The target was a helix-turn-helix transcriptional regulator from Nocardia, possibly represented here by a single domain. Its binding site spanned helical segments and neighbouring loops, with small and hydrophobic side chains lying among charged ones. The binder was a nanobody (VHH) of 119 residues, and numbering ran sequentially along each chain, without an antibody scheme.

Target sequence: MAYRARLRSRTALRDVMSDRRIPVRVLARRAGCGKSIVGLLRSGARMTCTPAIAAKLAAGLDIPAETLFRIEE

Starting binder sequence: QVQLQESGGGLVQAGGSLRLSCAASERTSDIDSIGWYRQAPGKEREFVATILRRGSTLYADSVKGRFTISRDNAKNTVYLQMNSLKPEDTAVYYCAATVFRGLIPYQYWGQGTQVTVSS

The two are predicted to dock like this:
């Protein structure tokens, strides 16, 4: 079955990144993700990603993945 | 390991306010995130708000601007100030905490407090 991770709110990633003072390029590098997906999630233009990407982003921000994302089935 | 006790729920008219409290059995400064979820009858539990170890706050879009989460580490308590309440906010509100032990997150839940908003 396919599944995905959904941001808790449209601004959730932006707010955490602002708190941690981590720009898109740095988070993408830390997480091993493309800058475009990070930018889309940060702006709220995209609300979902794979659970693997969600885990990588949360690890790059030193925050629990379940705090940023809900896993959907 | 972490016990959470919610309080402050009740019946309120639309447009009114309530403040929920969540008392934690551990120091809230040692909890990685602590916040609120809610579940209305027949619906899935949904995220409301959380406060992170460093003090950043996250809110669901449906409550942003109306609800405020805060933490008092001296009292090991997290609060949810709910203003401009709507009937759609009627739900059981659960406090939840996440604590990392190494890379493994452990999540703990309170028993819930009922909030009923009448029109």
């Amino acid at each position: 079955m396919a599944y995905r991770a959904r941001l808790r709110s449209r601004t959730a990633l932006r707010d955490v990144m602002s708190d941690r003072r981590i720009p898109v390029r740095v988070l993408a590098r830390r997480a091993g993700c493309g800058k475009s997906i990070v930018g889309l999630l940060r702006s709220g233009a995209r609300m979902t990603c794979t659970p693997a990407i969600a885990a990588k982003l949360a690890a790059g921000l030193d925050i629990p993945a379940e705090t940023l994302f809900r896993i959907e089935e | 390991q972490v016990q959470l006790q919610e309080s402050g729920g009740g019946l309120v008219q639309a447009g009114g306010s309530l403040r929920l409290s969540c008392a934690a059995s551990e120091r809230t400064s040692d909890i990685d995130s602590i916040g609120w979820y809610r579940q209305a009858p027949g619906k899935e539990r949904e995220f409301v708000a959380t406060i992170l170890r460093r003090g950043s706050t996250l809110y669901a879009d449906s409550v942003k601007g109306r609800f405020t989460i805060s933490r008092d580490n001296a009292k090991n308590t997290v609060y949810l100030q709910m203003n401009s309440l709507k009937p759609e906010d009627t739900a059981v509100y659960y406090c939840a905490a996440t604590v990392f032990r190494g890379l493994i997150p452990y999540q703990y839940w309170g028993q819930g407090t009922q909030v009923t908003v009448s029109s």

In the starting model, binder S33 and L58 met target T67, with L58 also touching A12. Binder R54 and S56 faced target R20 and D19, respectively, and binder F100 rested on target P64. Binder F47, Y59, D61 and K64 lined the target stretch from R8 to T11. All structures and outcomes came from computation, and none from experiment. Each mutant was made from, and compared with, the best design so far, termed the incumbent.

The R54S substitution in CDR2 weakened predicted affinity. The arginine had lain against target R20 despite their like charges, and with serine the binder could not be placed reliably. Any relief from repulsion apparently failed to offset the loss of the arginine.

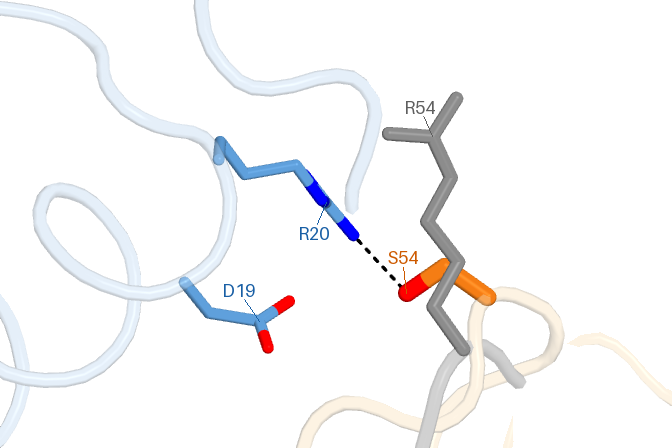
R54S near target D19 and R20, with the old side chain in gray, the new one in orange and target residues in blue. Each close-up shows one of several predicted models, with close polar atoms joined by dashes; the text counts only contacts that most of the models share.

Checked in silico, S33G in CDR1 looked like a downgrade. The serine had touched and hydrogen-bonded to target T67, whereas the mutant had no dependable binding mode. Glycine offers no side chain and loosens the backbone, and either could have contributed.

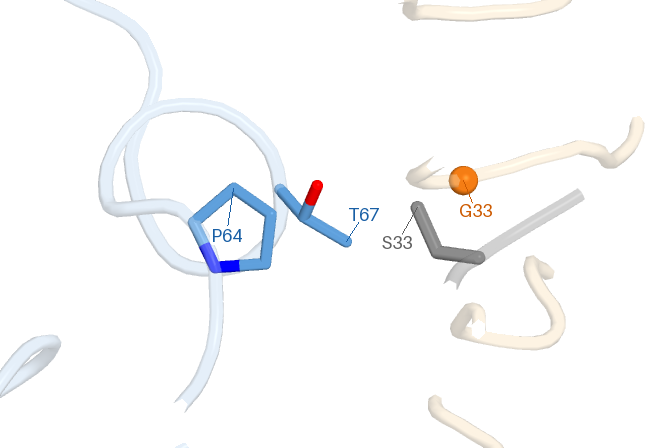
S33G beside target P64 and T67.

With L58P in CDR2, binding was predicted to be compromised. Leucine had rested against A12 and T67, both in target helices, and proline left the complex uncertain. Its ring reaches less far and may also have distorted the binder's backbone.

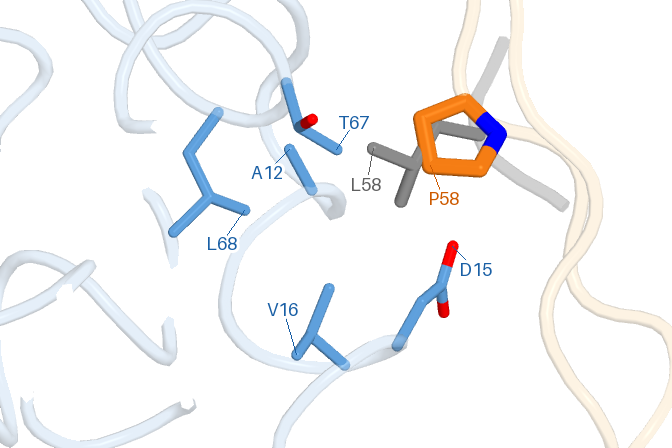
L58P with target A12, D15, V16, T67 and L68.

The computed affinity of L58W came out behind the incumbent's. No convincing arrangement replaced the leucine contacts with target A12 and T67. Tryptophan is also hydrophobic, but was probably too bulky for this space.

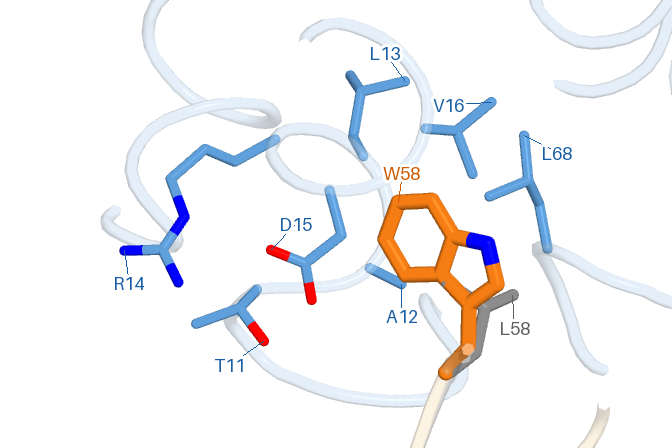
L58W laid onto the incumbent's pose, near target residues including A12, D15 and V16.

Under L58N, the modelled interface became weaker, and the binder's position was again in doubt. Asparagine is close to leucine in size but polar, which suggested that the surface at target A12 and T67 preferred a nonpolar partner.

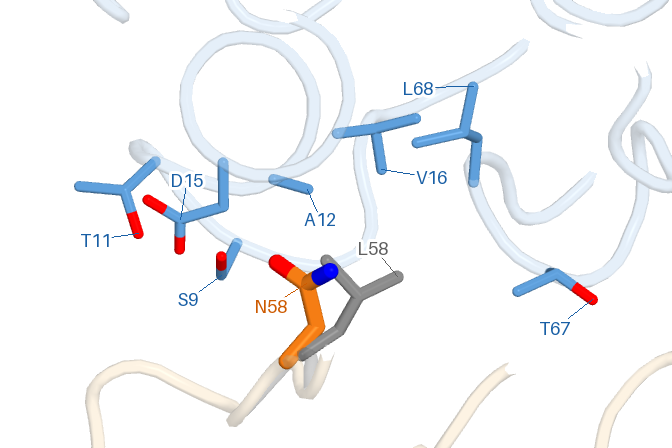
L58N laid onto the incumbent's pose, near target residues including A12, V16 and T67.

With R54H, the complex was expected to form less readily. The contact with target R20 gave way to an unreliable model. Histidine, shorter and mostly neutral, seemed unable to stand in for arginine.

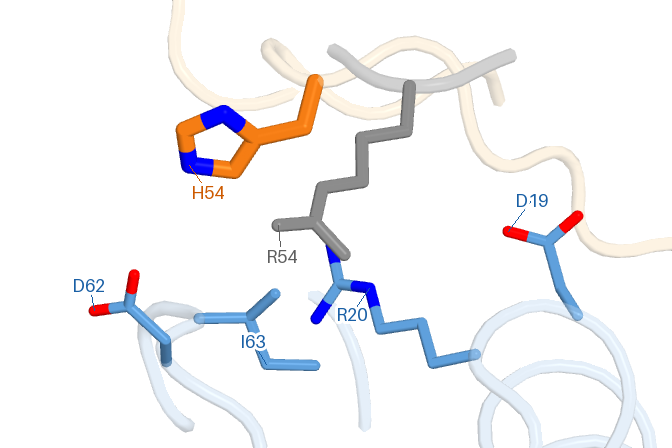
R54H with target D19, R20, D62 and I63.

The T98R substitution in CDR3 improved predicted affinity and gave a new incumbent. Threonine had made no consistent contact, whereas arginine hydrogen-bonded to the backbone of target D62 and lay against P64. Its length and hydrogen-bond donors plausibly let it engage this loop. The binder also shifted on the target, and framework R45 gained a salt bridge to target E66, so the benefit may not have been wholly local.

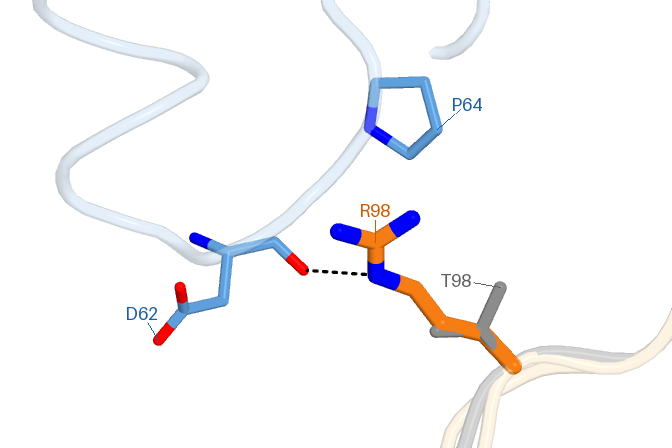
T98R beside target D62 and P64, with the old binder laid onto the new pose.

In silico, G55Y in CDR2 looked like a severe downgrade from the T98R incumbent. Glycine had only grazed target D19, yet the mutant could not be positioned with confidence. The binder loop may have needed glycine's backbone freedom or lacked room for a ring.

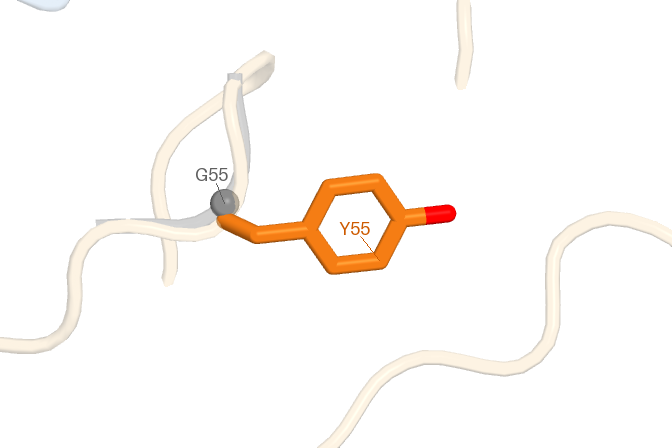
G55Y laid onto the incumbent's pose, with no target residue close enough to be drawn.

Binding was predicted to suffer with Y59R in CDR2. In the incumbent, tyrosine merely brushed target R8, and arginine made similarly faint contact with R8 and S9. Elsewhere, binder R45 lost its salt bridge to target E66, and binder K64 its hydrogen bond to the target R8 backbone, suggesting an indirect cost.

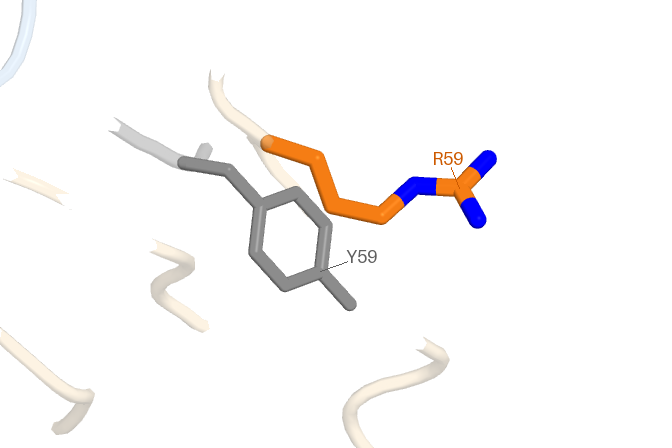
Y59R, with no target residue near enough to be shown.

Set against the incumbent, R54K came out far behind in computed affinity. In the shifted pose, R54 lay against target D19 and R21 and hydrogen-bonded with D19, using backbone atoms on both sides. Lysine kept the charge but yielded no trustworthy complex. Together with the serine and histidine mutants, this pointed to a need for arginine's flat, hydrogen-bonding guanidinium group.

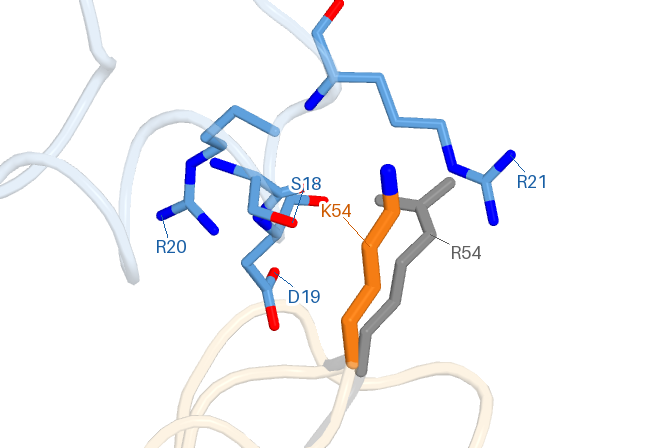
R54K laid onto the incumbent's pose, beside target S18, D19, R20 and R21.

Under S33M, the predicted interface became much stronger, and the substitution was carried forward with T98R. Serine no longer had a steady partner in the shifted pose, while methionine reached target I63, P64 and T67, probably filling a largely nonpolar space with its flexible side chain. Binder Y37 switched its hydrogen bond from target T67 to E66, and the salt bridge from binder R45 disappeared. Binder S56 also gained a hydrogen bond to the target D15 backbone, and binder L58 gained contact with target V16.

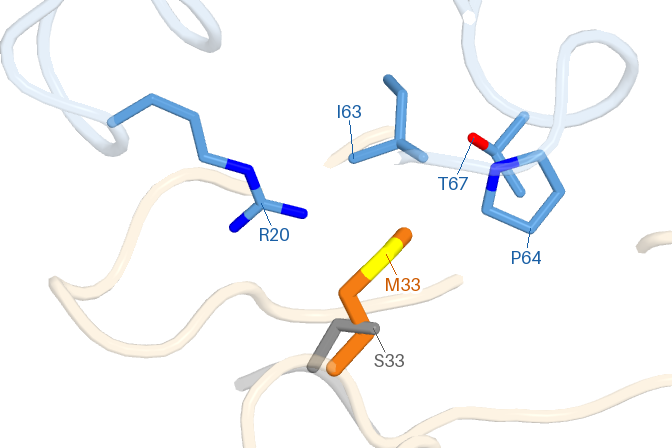
S33M with target R20, I63, P64 and T67.

With S56A in CDR2, the complex was expected to form more readily, and this mutant became the incumbent. Alanine gave up the hydrogen bond to the target D15 backbone but stayed against D15 and D19, and its own backbone now hydrogen-bonded to D19. The smaller side chain may have let the loop settle better against the target helix.

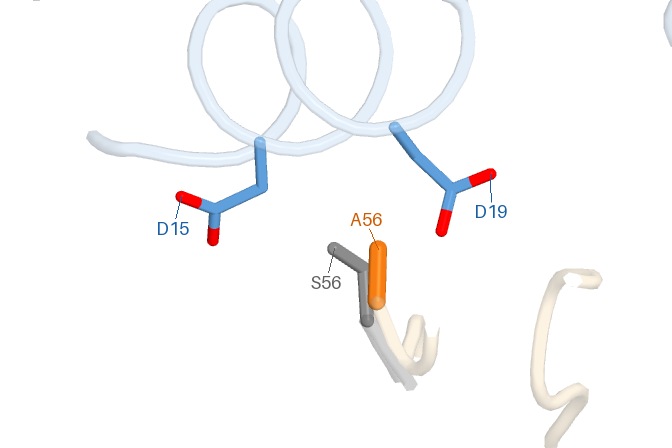
S56A beside target D15 and D19.

The F100Q substitution in CDR3 left predicted affinity about as it was and was not retained. Phenylalanine had rested on target D62, which glutamine scarcely reached. Binder F47 gained contact with target E66, while target R20 lost both its salt bridge to binder D32 and its proximity to the like-charged binder R98. These changes may have been minor or may have cancelled.

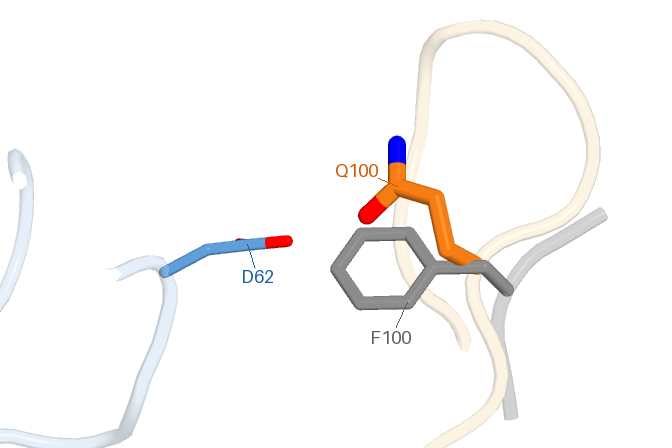
F100Q beside target D62.

Checked computationally, R98D looked like a major downgrade. Arginine had formed a salt bridge with target D62, bonded to its backbone and leaned on P64, whereas aspartate held no lasting contact. A short, negative side chain was presumably ill suited to that acidic partner. Binder D32 also lost its salt bridge to target R20, and binder Y37 returned from target E66 to T67. A new hydrogen bond from the binder R53 backbone to target D19 did not compensate.

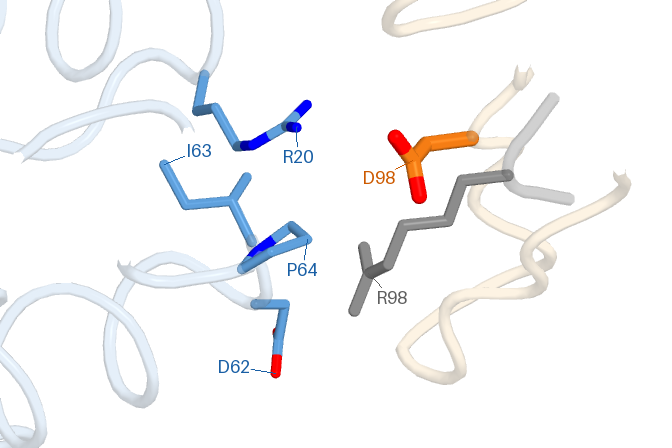
R98D with target R20, D62, I63 and P64.

With L58I, modelled binding was impaired. Isoleucine preserved the contacts with target V16 and T67 but exchanged A12 for R8. Because the two side chains are isomers, the position of the branch appeared to matter as well as size and hydrophobicity.

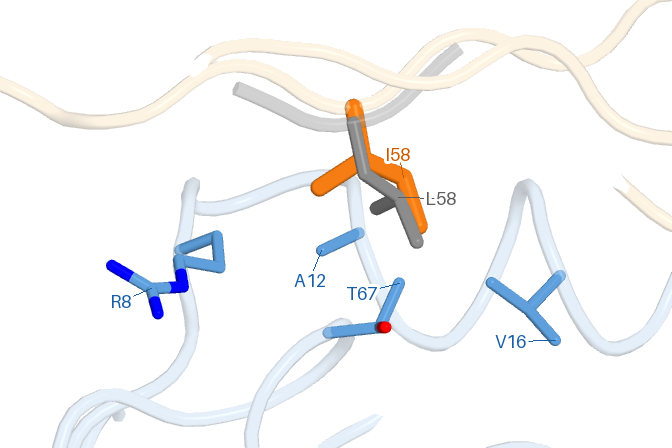
L58I among target R8, A12, V16 and T67.

The predicted affinity of T50H, in CDR2, fell far behind the incumbent's. Threonine had sat against target T67, and histidine found no stable partner. The larger ring may have fitted poorly, although the lost contact alone did not explain so large a drop.

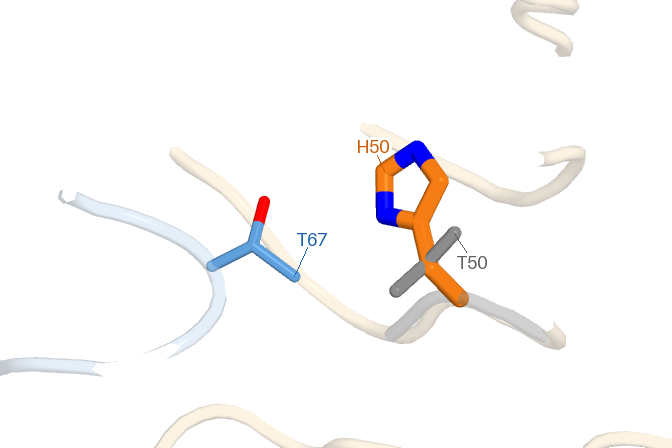
T50H beside target T67.

Under L58A, the computed interface became much weaker. Alanine still touched target T67 but no longer reached A12 or V16, probably leaving the nonpolar face of that helix poorly covered.

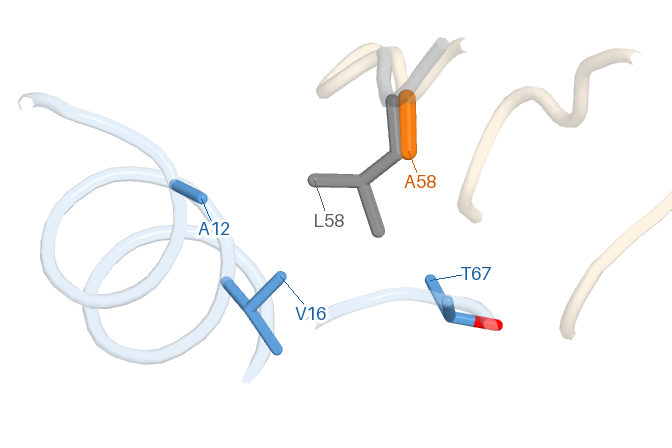
L58A with target A12, V16 and T67.

With L52W in CDR2, the complex was expected to form far less readily. Leucine had fitted against target V16 and D19, and the mutant had no credible docked arrangement. The indole ring was probably too large to be accommodated there.

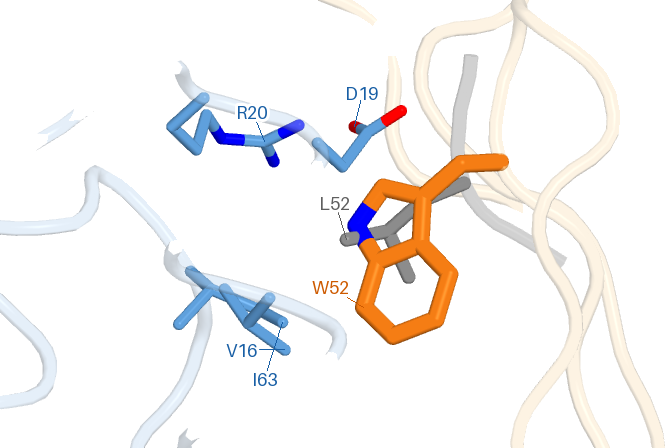
L52W with target V16, D19, R20 and I63.

The R53H substitution in CDR2 left predicted affinity essentially unchanged, and the incumbent stood. Both side chains only skimmed target D19, consistent with a position that contributed little to the interface.

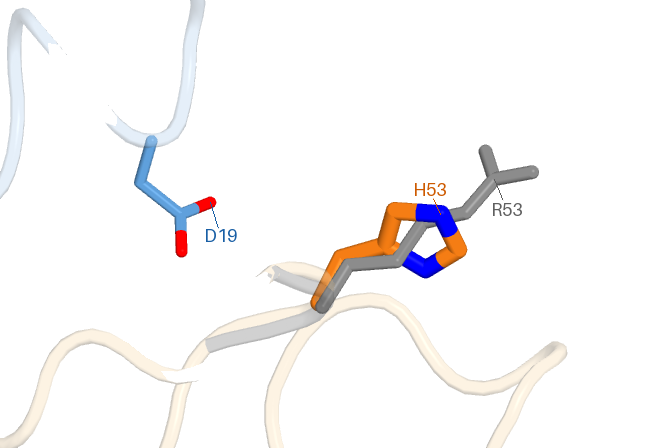
R53H beside target D19.

The best design of the series carried S33M, S56A and T98R. It ranked far above the starting binder, and its interface was predicted with confidence.

Final binder sequence: QVQLQESGGGLVQAGGSLRLSCAASERTSDIDMIGWYRQAPGKEREFVATILRRGATLYADSVKGRFTISRDNAKNTVYLQMNSLKPEDTAVYYCAARVFRGLIPYQYWGQGTQVTVSS

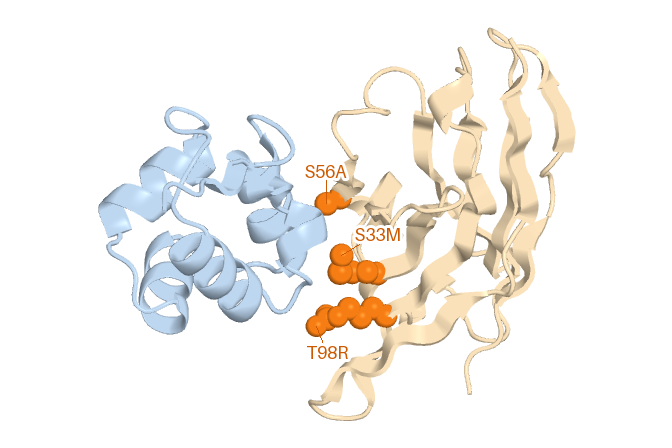
The whole final complex, with the target in pale blue, the binder in pale orange and the side chains that differ from the start as orange spheres.

Overall, the predictions favored a closely fitted, largely nonpolar centre. Binder M33 covered target I63, P64 and T67, binder L58 spanned target A12, V16 and T67, and binder T50 and L52 met target T67 and V16, respectively. Shape appeared to matter throughout: leucine at 58 outranked every replacement tried, even isoleucine, and the larger rings tried at 50 and 52 were strongly disfavored.

Around this centre, the predictions favored arginine at binder position 98, directed at target D62 and P64, and arginine at 54, against target D19, even though each lay near a positive target residue. They also favored small residues in the binder loop beside target D19, glycine at 55 and alanine at 56, whose backbones supplied hydrogen bonds. Binder positions 53 and 100 each tolerated the one alternative tried. On these predictions, the changes to avoid were an acidic residue at 98, replacement of R54 even by lysine, arginine at 59, added bulk at 50, 52, 55 or 58, and shortening of the side chains at 33 and 58.